Reshaping a minibinder against protein phosphatase 5

The binder covers a mostly helical surface of serine/threonine-protein phosphatase 5 from Ditylenchus, where acidic side chains lie among leucines, an isoleucine and a tyrosine. It is a minibinder of 66 residues in three helices. Every structure here is modelled, so each effect on binding is a prediction, not a measurement.

Target sequence: MQASTSSSADDEAERQRQRGNDFFKKRLYNNAIDCYSRALDMHVSSVVLSNRAQAYLNLHKFENAYIDANEAVALNPNNVKALYRRAMALNKLGLKARARLDLEKCVNKDPQNIEAKKLFESLKNAVDKDVVDVTCFQKSEPIQSKNPLIKKHIQVV

Starting binder: MEEILRKAREIRRRVVARGETPRTAKRIAVDYLLEEARERGYGPAAVLRVFHRIPANDAELRRRAQ

Predicted structure:
């Protein structure tokens, strides 16, 4: 049964996605991200990437959200939720002209999304911050408990 | 930024060598890139232009070198 191995990994990926959704509903976004990450390790999915992007948005990790939403759109250019989430990340990062381009696609593909329409109109004269060379770099946020895997691997010379 | 990317790609390779999936290794390497870029004052546009230069696996890296 060719699908049994693929089906077993796909089944576990779906279970992890559902567990991630359960954590997300409880506003436990870091736990949700862990579950979504396990699901993606087993089976890459535009839907799961888009879900993880939303969890990152809720944690105000806007670059991580962009990266996930960007891959989700690359996998499925018609994933309207991923387009919206990429736009939200870009907007929060100050890249509002790019956010507006994604929102235009959202509105065209899903005219029923009132939130996307409102945001699209609010960005009508937007300019990306990097284009205007905004160098008022804020003091770095306190480096709290960073990803432990990063620290462990950085220390390995 | 090139120095940060070089280190991020090295981190990815080392994380894979320790048994993590290539996808997890890329995520860790990208997180390193984000942290270092923020500390060095790079803006988001600069970071978002380059994060995909961290390949998902060694085969992708070899194709880019050719």
């Amino acid at each position: 049964m060719q699908a049994s191995t693929s089906s077993s990994a796909d089944d576990e990926a779906e279970r992890q996605r559902q567990r991630g959704n359960d954590f997300f509903k409880k506003r436990l976004y870091n736990n949700a991200i862990d579950c979504y990450s396990r699901a993606l390790d087993m089976h890459v999915s535009s839907v799961v990437l888009s879900n993880r992007a939303q969890a990152y948005l809720n944690l105000h990790k806007f670059e991580n959200a962009y990266i996930d939403a960007n891959e989700a759109v690359a996998l499925n250019p018609n994933n309207v939720k991923a387009l919206y989430r990429r736009a939200m990340a870009l907007n929060k990062l100050g890249l509002k002209a790019r956010a507006r381009l994604d929102l235009e696609k959202c509105v065209n593909k899903d005219p029923q999304n009132i939130e996307a329409k409102k945001l699209f109109e609010s960005l009508k004269n937007a300019v990306d911050k990097d284009v205007v060379d905004v160098t008022c770099f804020q003091k770095s946020e306190p480096i709290q408990s960073k990803n432990p895997l990063i620290k462990k691997h950085i220390q390995v010379v | 930024m090139e120095e940060i990317l070089r280190k991020a790609r090295e981190i990815r390779r080392r994380v894979v060598a320790r048994g993590e999936t290539p996808r997890t290794a890329k995520r860790i390497a990208v997180d390193y890139l984000l942290e270092e870029a923020r500390e060095r004052g790079y803006g988001p546009a600069a970071v978002l232009r380059v994060f995909h230069r961290i390949p998902a696996n060694d085969a992708e890296l070899r194709r880019r070198a050719q």

Each variant is built on the running best, initially the starting binder, and compared with it. Mutated residues always belong to the binder, and their contact partners to the target.

Problem: Leu34, in the binder's second helix, packs against the target's Glu63. What does Leu34Met do?

Solution: Predicted binding is reduced, and leucine stays. Methionine still meets Glu63, and the binder's Glu35 now touches Ser145. The contacts do not explain the loss, though a flexible, unbranched chain may fit less snugly.

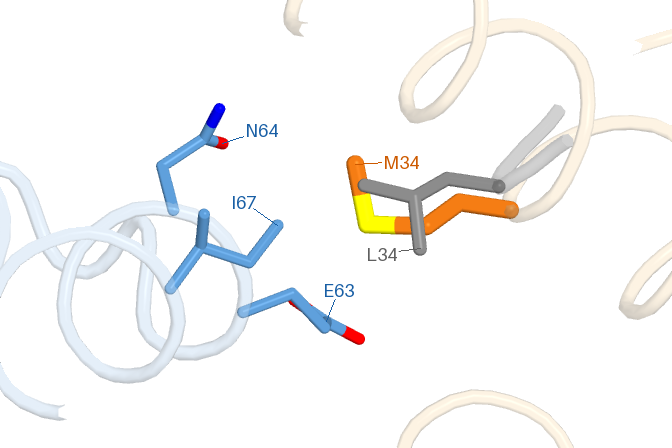
Leu34Met near Glu63, Asn64 and Ile67, with the old side chain gray, the new one orange and target residues blue. These views use one predicted model apiece and draw its polar contacts as dashes; the text counts only contacts that most of the models share.

Problem: Arg49, in the third helix, has no lasting contact with the target. How does Arg49Gln fare?

Solution: Computed binding is about the same, so the mutation is left behind. The binder shifts, but glutamine finds no steady partner either, suggesting that this charge matters little.

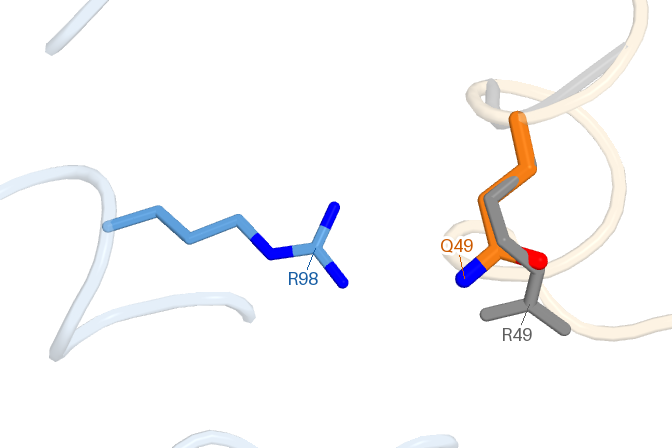
Arg49Gln beside the target's Arg98.

Problem: Leu34 rests on Glu63, and Pro44, in the third helix, on Leu93. What follows from Leu34His with Pro44Val?

Solution: The pair brings a large predicted loss and is discarded. The binder has no reliable placement. Either a polar ring at 34 or the removal of proline's rigid shape could be responsible.

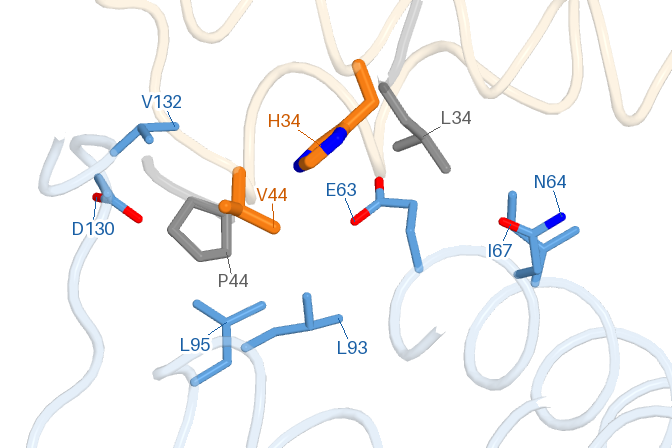
Pro44Val and Leu34His, with target residues including Glu63 and Leu93.

Problem: Arg14, in the first helix, grazes Val156. Arg23, in the second, lies against Leu40 and Val44 and forms a salt bridge with Glu71, close to the like-charged Arg52. What about Arg14Trp with Arg23His?

Solution: Computed binding goes down sharply, leaving the binder's position uncertain, and both arginines stay. Histidine is short and mostly neutral, so it probably cannot replace the bridge, but the tryptophan may also contribute.

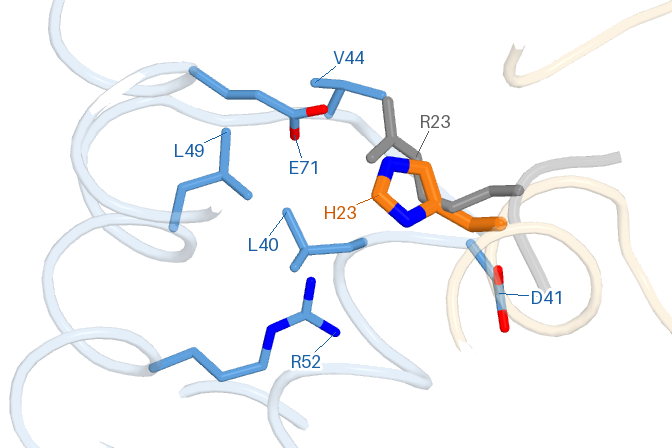
Arg23His near the target's Leu40, Val44, Arg52 and Glu71.

Problem: Gly41 and Tyr42 lie in the loop between the second and third helices, without steady target contacts. What do Gly41Met and Tyr42Ser do together?

Solution: They are predicted to destabilize the complex greatly and are dropped. No dependable binding arrangement emerges. The loop may need glycine's backbone freedom to turn, or tyrosine's bulk to support the fold.

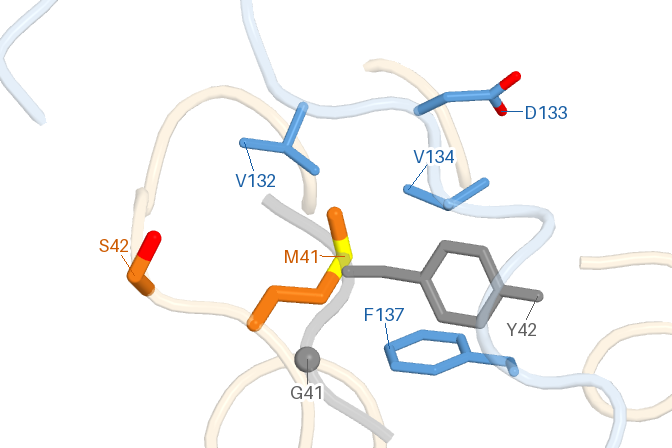
Gly41Met and Tyr42Ser near the target's Val132, Asp133, Val134 and Phe137.

Problem: What happens when Leu34, packed against Glu63, undergoes Leu34Gln alone?

Solution: The modelled interaction gets much weaker, with no trustworthy pose, so leucine remains. Glutamine is similar in size but polar. Despite the acidic neighbor, this spot seems to want a hydrocarbon side chain, and methionine's milder loss suggests shape matters too.

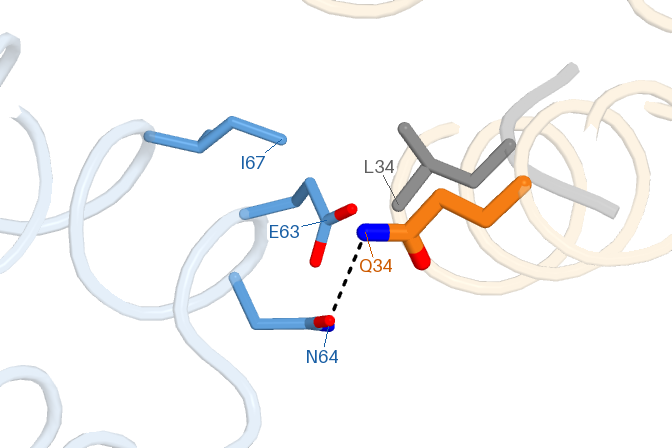
Leu34Gln near the target's Glu63, Asn64 and Ile67.

Problem: Asp31, in the second helix, hydrogen-bonds to Asn64, while Leu48, in the third, packs against Tyr66 and Leu93. What comes of Asp31Gln with Leu48Arg?

Solution: Predicted binding is greatly reduced, and neither is kept. The model cannot place the binder with confidence. Arginine would bring charge into a nonpolar patch, and glutamine could upset the hydrogen bond; their effects cannot be separated.

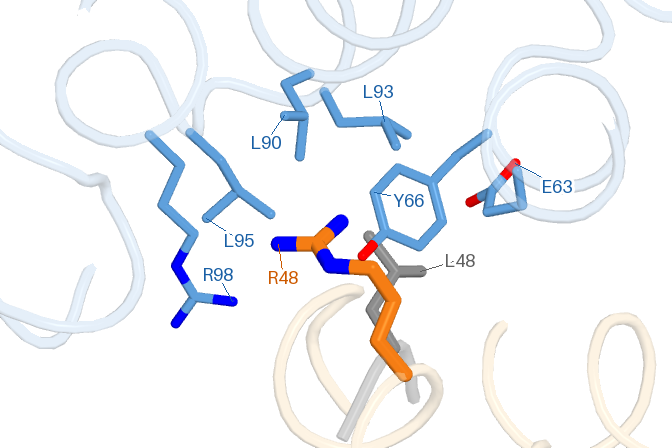
Leu48Arg, laid onto the earlier pose, near the target's Tyr66, Leu93 and Arg98.

Problem: Ala45, in the third helix, only brushes Leu95, Arg98 and Asp130. What does Ala45Glu change?

Solution: Predicted binding is essentially unchanged, and the running best keeps alanine. Glutamate forms a salt bridge with Arg98 but also presses against the negative Asp130. Attraction and repulsion plausibly cancel.

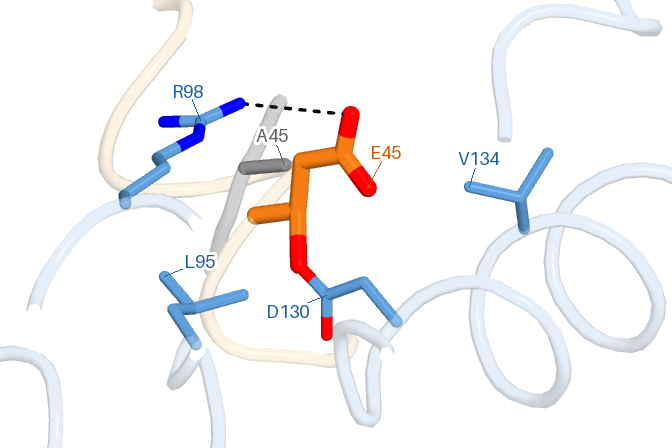
Ala45Glu among the target's Leu95, Arg98 and Asp130.

Problem: Glu35, in the second helix, lightly touches Lys146 and Ile150, and Pro44 sits on Leu93. How does Glu35Ser with Pro44Lys fare?

Solution: This is a large predicted loss, without a well-defined complex, and it is set aside. Lysine seems a poor partner for leucine, although the serine's part is unknown.

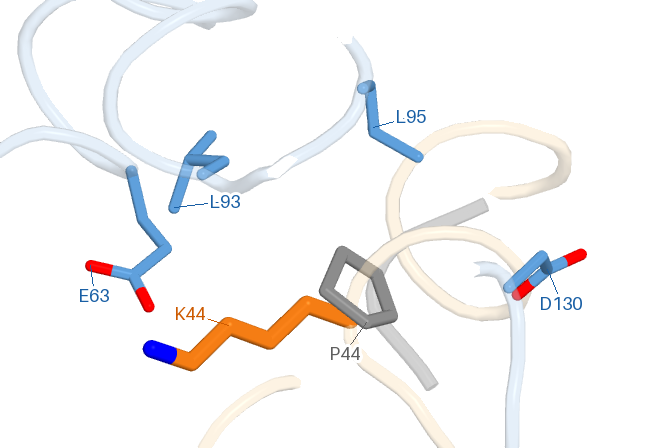
Pro44Lys near the target's Glu63, Leu93, Leu95 and Asp130.

Problem: Ile28, in the second helix, contacts Leu149 and Ile150, and Leu48 contacts Tyr66 and Leu93. What do Ile28Leu and Leu48Phe do?

Solution: Computed binding holds about level, and the running best stands. Phe48 adds Glu63 and Leu95 to its partners, and the binder's Glu35 reaches Ser145. However, Leu28 loses Ile150 and the binder's Phe51 loses Tyr66, so packing appears to be traded rather than added.

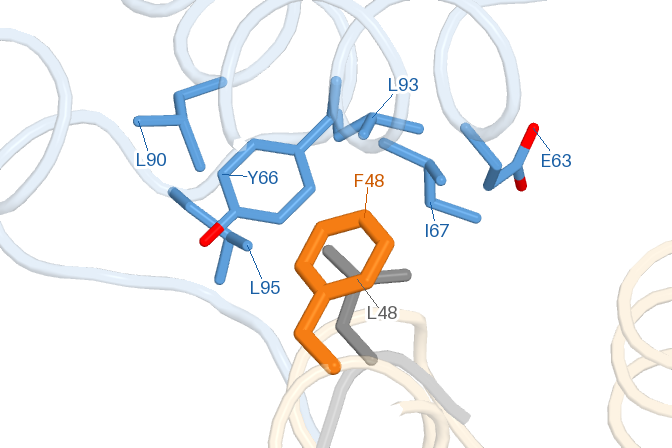
Leu48Phe among the target's Glu63, Tyr66, Leu93 and Leu95.

Problem: In the second helix, Tyr32 skims Ile150 and Leu33 has no steady partner, nor does Gly41 in the loop. What results from Tyr32Glu, Leu33Val and Gly41Glu?

Solution: The modelled interaction gets far weaker, no convincing pose is found, and all three are dropped. These positions hardly touch the target, so a disturbed binder fold is a possible cause.

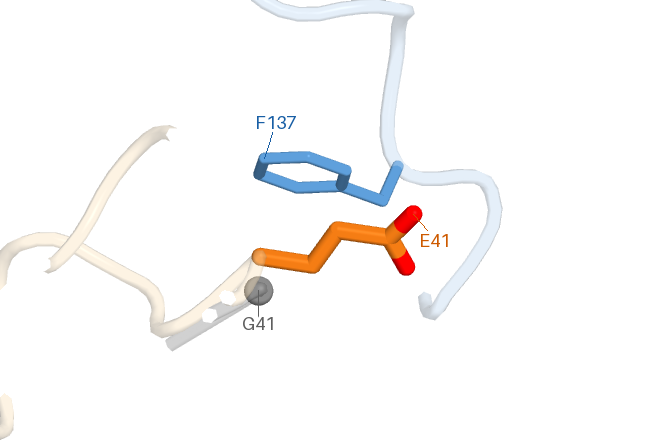
Gly41Glu, laid onto the earlier pose, near the target's Phe137.

Problem: Phe51, in the third helix, packs against Tyr66 and Ile67. What does Phe51Tyr do?

Solution: Predicted binding is improved, and this variant becomes the running best. The binder shifts; the ring leaves Tyr66, stays on Ile67 and hydrogen-bonds to Asn70. The added hydroxyl probably explains the gain, supplying a polar contact where the nonpolar patch ends.

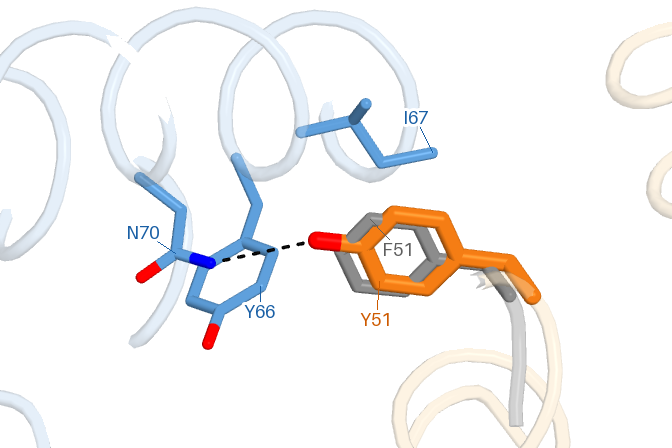
Phe51Tyr beside the target's Tyr66, Ile67 and Asn70.

Problem: Arg12 and Arg13, in the first helix, and Val47, in the third, make no steady target contacts. What about Arg12Met, Arg13Asp and Val47Thr?

Solution: Computed binding goes down steeply, so none is carried forward. The new residues also lack partners, but the pose changes. The binder's Leu34 gains Ile67 and its His52 hydrogen-bonds to Tyr66, while its Tyr51 loses the bond to Asn70. That indirect loss may contribute.

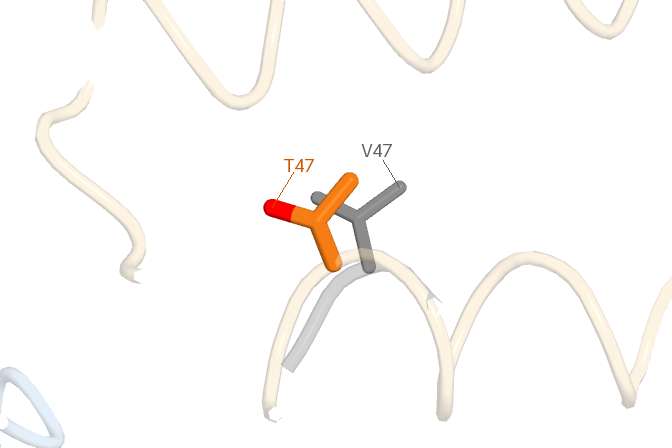
Val47Thr, with the old binder laid onto the new pose and no target residue close enough to draw.

Problem: Thr21, in the loop before the second helix, touches and hydrogen-bonds to Asp41. Glu10, in the first helix, and Ala46, in the third, have no steady partners. What do Glu10Arg, Thr21Ser and Ala46Glu do?

Solution: Together they give a predicted gain and enter the running best. Serine, which retains a hydroxyl, keeps both interactions with Asp41, while Arg10 and Glu46 make no lasting contact. The pose shifts, but the contacts reveal neither the cause nor which mutation matters.

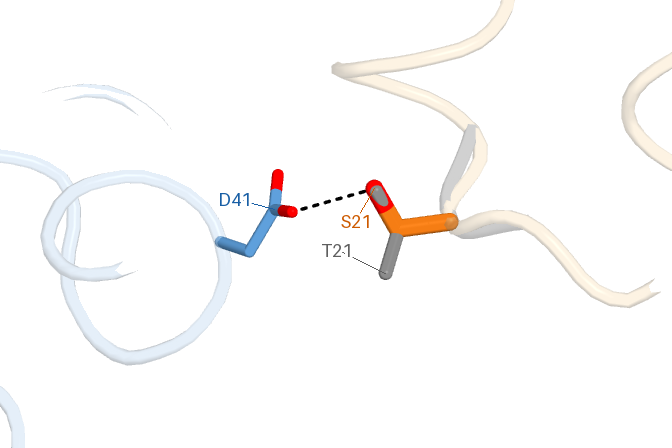
Thr21Ser beside the target's Asp41, with the old binder laid onto the new pose.

Problem: Along the second helix, Arg27 sits near the like-charged Arg52, Asp31 bonds to Asn64, and Arg40 grazes Lys139. How do Arg27Asn, Asp31Tyr and Arg40Phe fare?

Solution: A large predicted loss follows, with no settled placement, and the set is rejected. Any relief of charge repulsion is apparently outweighed, perhaps because bulky tyrosine cannot reproduce aspartate's hydrogen bond.

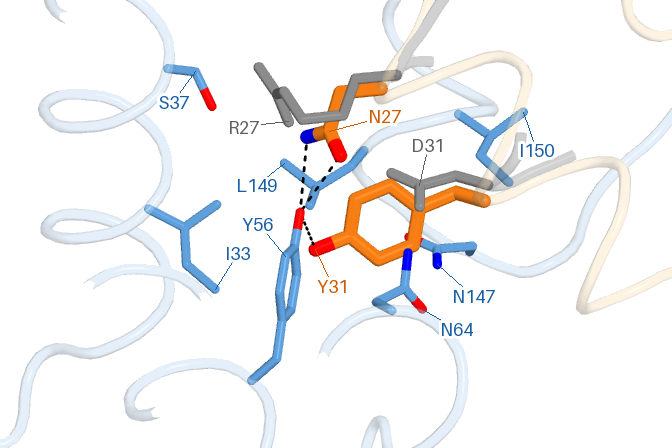
Asp31Tyr and Arg27Asn, with target residues including Ser37, Tyr56 and Asn64.

Problem: In the running best, Arg23 touches Leu40 and bridges to Glu71 near Arg52. Ala45 packs against Asp130, and Glu39, in the second helix, has no steady partner. What comes of Arg23Lys, Glu39Asp and Ala45Gly?

Solution: The trio is predicted to destabilize the complex severely and is not kept. In a shifted pose, Lys23 lacks the salt bridge and only skims Leu40, Asp41 and Val44. Gly45 just brushes Leu95 and Asp130, and Asp39 has no partner. Positive charge alone may not replace arginine's reach, though glycine could also loosen the helix.

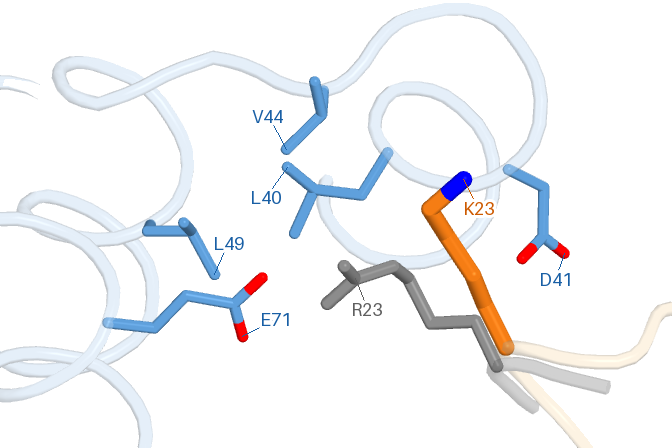
Arg23Lys near the target's Leu40, Asp41, Val44 and Glu71.

Problem: Thr24, in the second helix, hydrogen-bonds to Asp41, and Leu34 rests on Glu63. What do Thr24Ser and Leu34Pro do?

Solution: Predicted binding is drastically reduced, the pose is unresolved, and both are discarded. Serine keeps a hydroxyl, so the likelier cause is proline, which interrupts a helix's backbone hydrogen bonds.

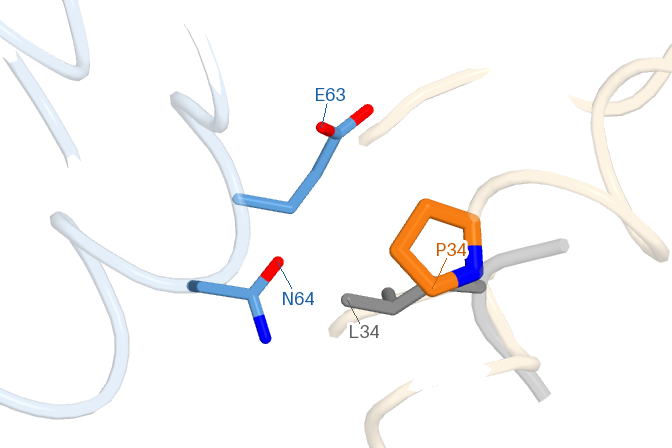
Leu34Pro, laid onto the earlier pose, near the target's Glu63 and Asn64.

Problem: Leu34 packs against Glu63, and Ala45 against Asp130. What happens with Leu34Ile and Ala45Glu together?

Solution: The modelled interaction gets stronger, making this the running best. Ile34 keeps the Glu63 contact, Glu45 only grazes Leu95, and the shifted binder brings its Arg23 back against Val44. Isoleucine, branched and nonpolar like leucine, plausibly suits the site. Ala45Glu alone made little difference earlier, but in another background, so neither mutation can take sole credit.

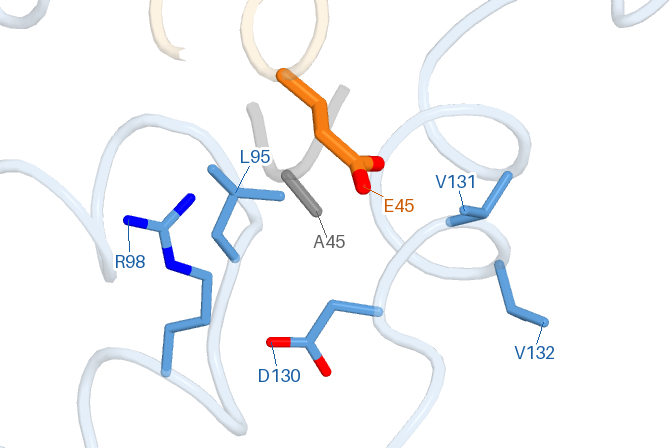
Ala45Glu near the target's Leu95, Arg98 and Asp130.

Problem: Ser21 touches and hydrogen-bonds to Asp41, and Leu48 now packs against Glu63 and Tyr66. What follows from Ser21Lys with Leu48Gly?

Solution: Computed binding goes down heavily, with no credible pose, and the running best is retained. Glycine removes the packing side chain and lysine replaces a short hydroxyl group with a long charged chain; either could be costly.

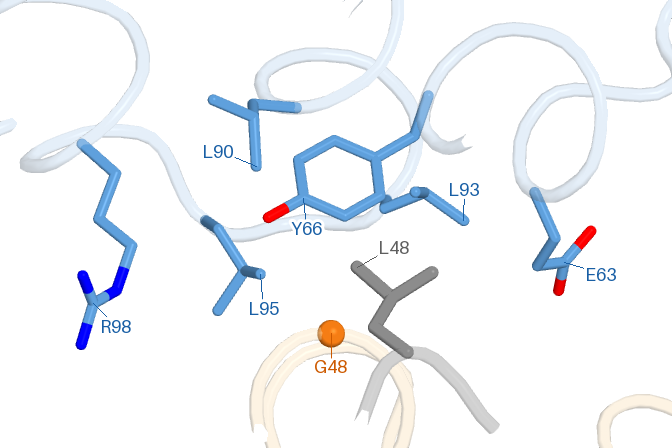
Leu48Gly near the target's Glu63, Tyr66 and Leu93.

The best design overall carries Glu10Arg, Thr21Ser, Leu34Ile, Ala45Glu, Ala46Glu and Phe51Tyr. Its predicted binding is far better than the starting binder's, and its interface is modelled with confidence.

Final binder: MEEILRKARRIRRRVVARGESPRTAKRIAVDYLIEEARERGYGPEEVLRVYHRIPANDAELRRRAQ

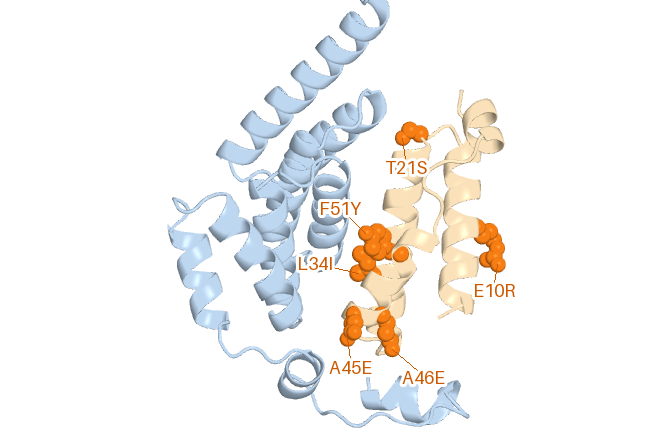
The whole final complex, with the target pale blue, the binder pale orange and side chains that differ from the start as orange spheres.

The predictions favor a binder that combines nonpolar packing with well-placed polar contacts. At binder position 34, they favor leucine or isoleucine against the target's Glu63. Pro44 covers the target's Leu93, and position 48 suits a substantial hydrophobic side chain against Tyr66. Tyrosine at 51 gives the clearest single predicted gain, packing on Ile67 while bonding to Asn70.

The favored polar set has small hydroxyl-bearing residues at 21 and 24 for the target's Asp41, arginine at 23 for Glu71, and aspartate at 31 for Asn64. The binder's Arg38 also ends up bridging to Glu63, though it is never varied.

The predictions argue against methionine or glutamine at 34. Less certainly, since these changes come in groups, they disfavor histidine or proline there, charge or glycine at 48, and replacing the binder's Arg23, Asp31, Gly41 or Pro44. Even residues away from the target deserve care, as changing them can move the whole binder.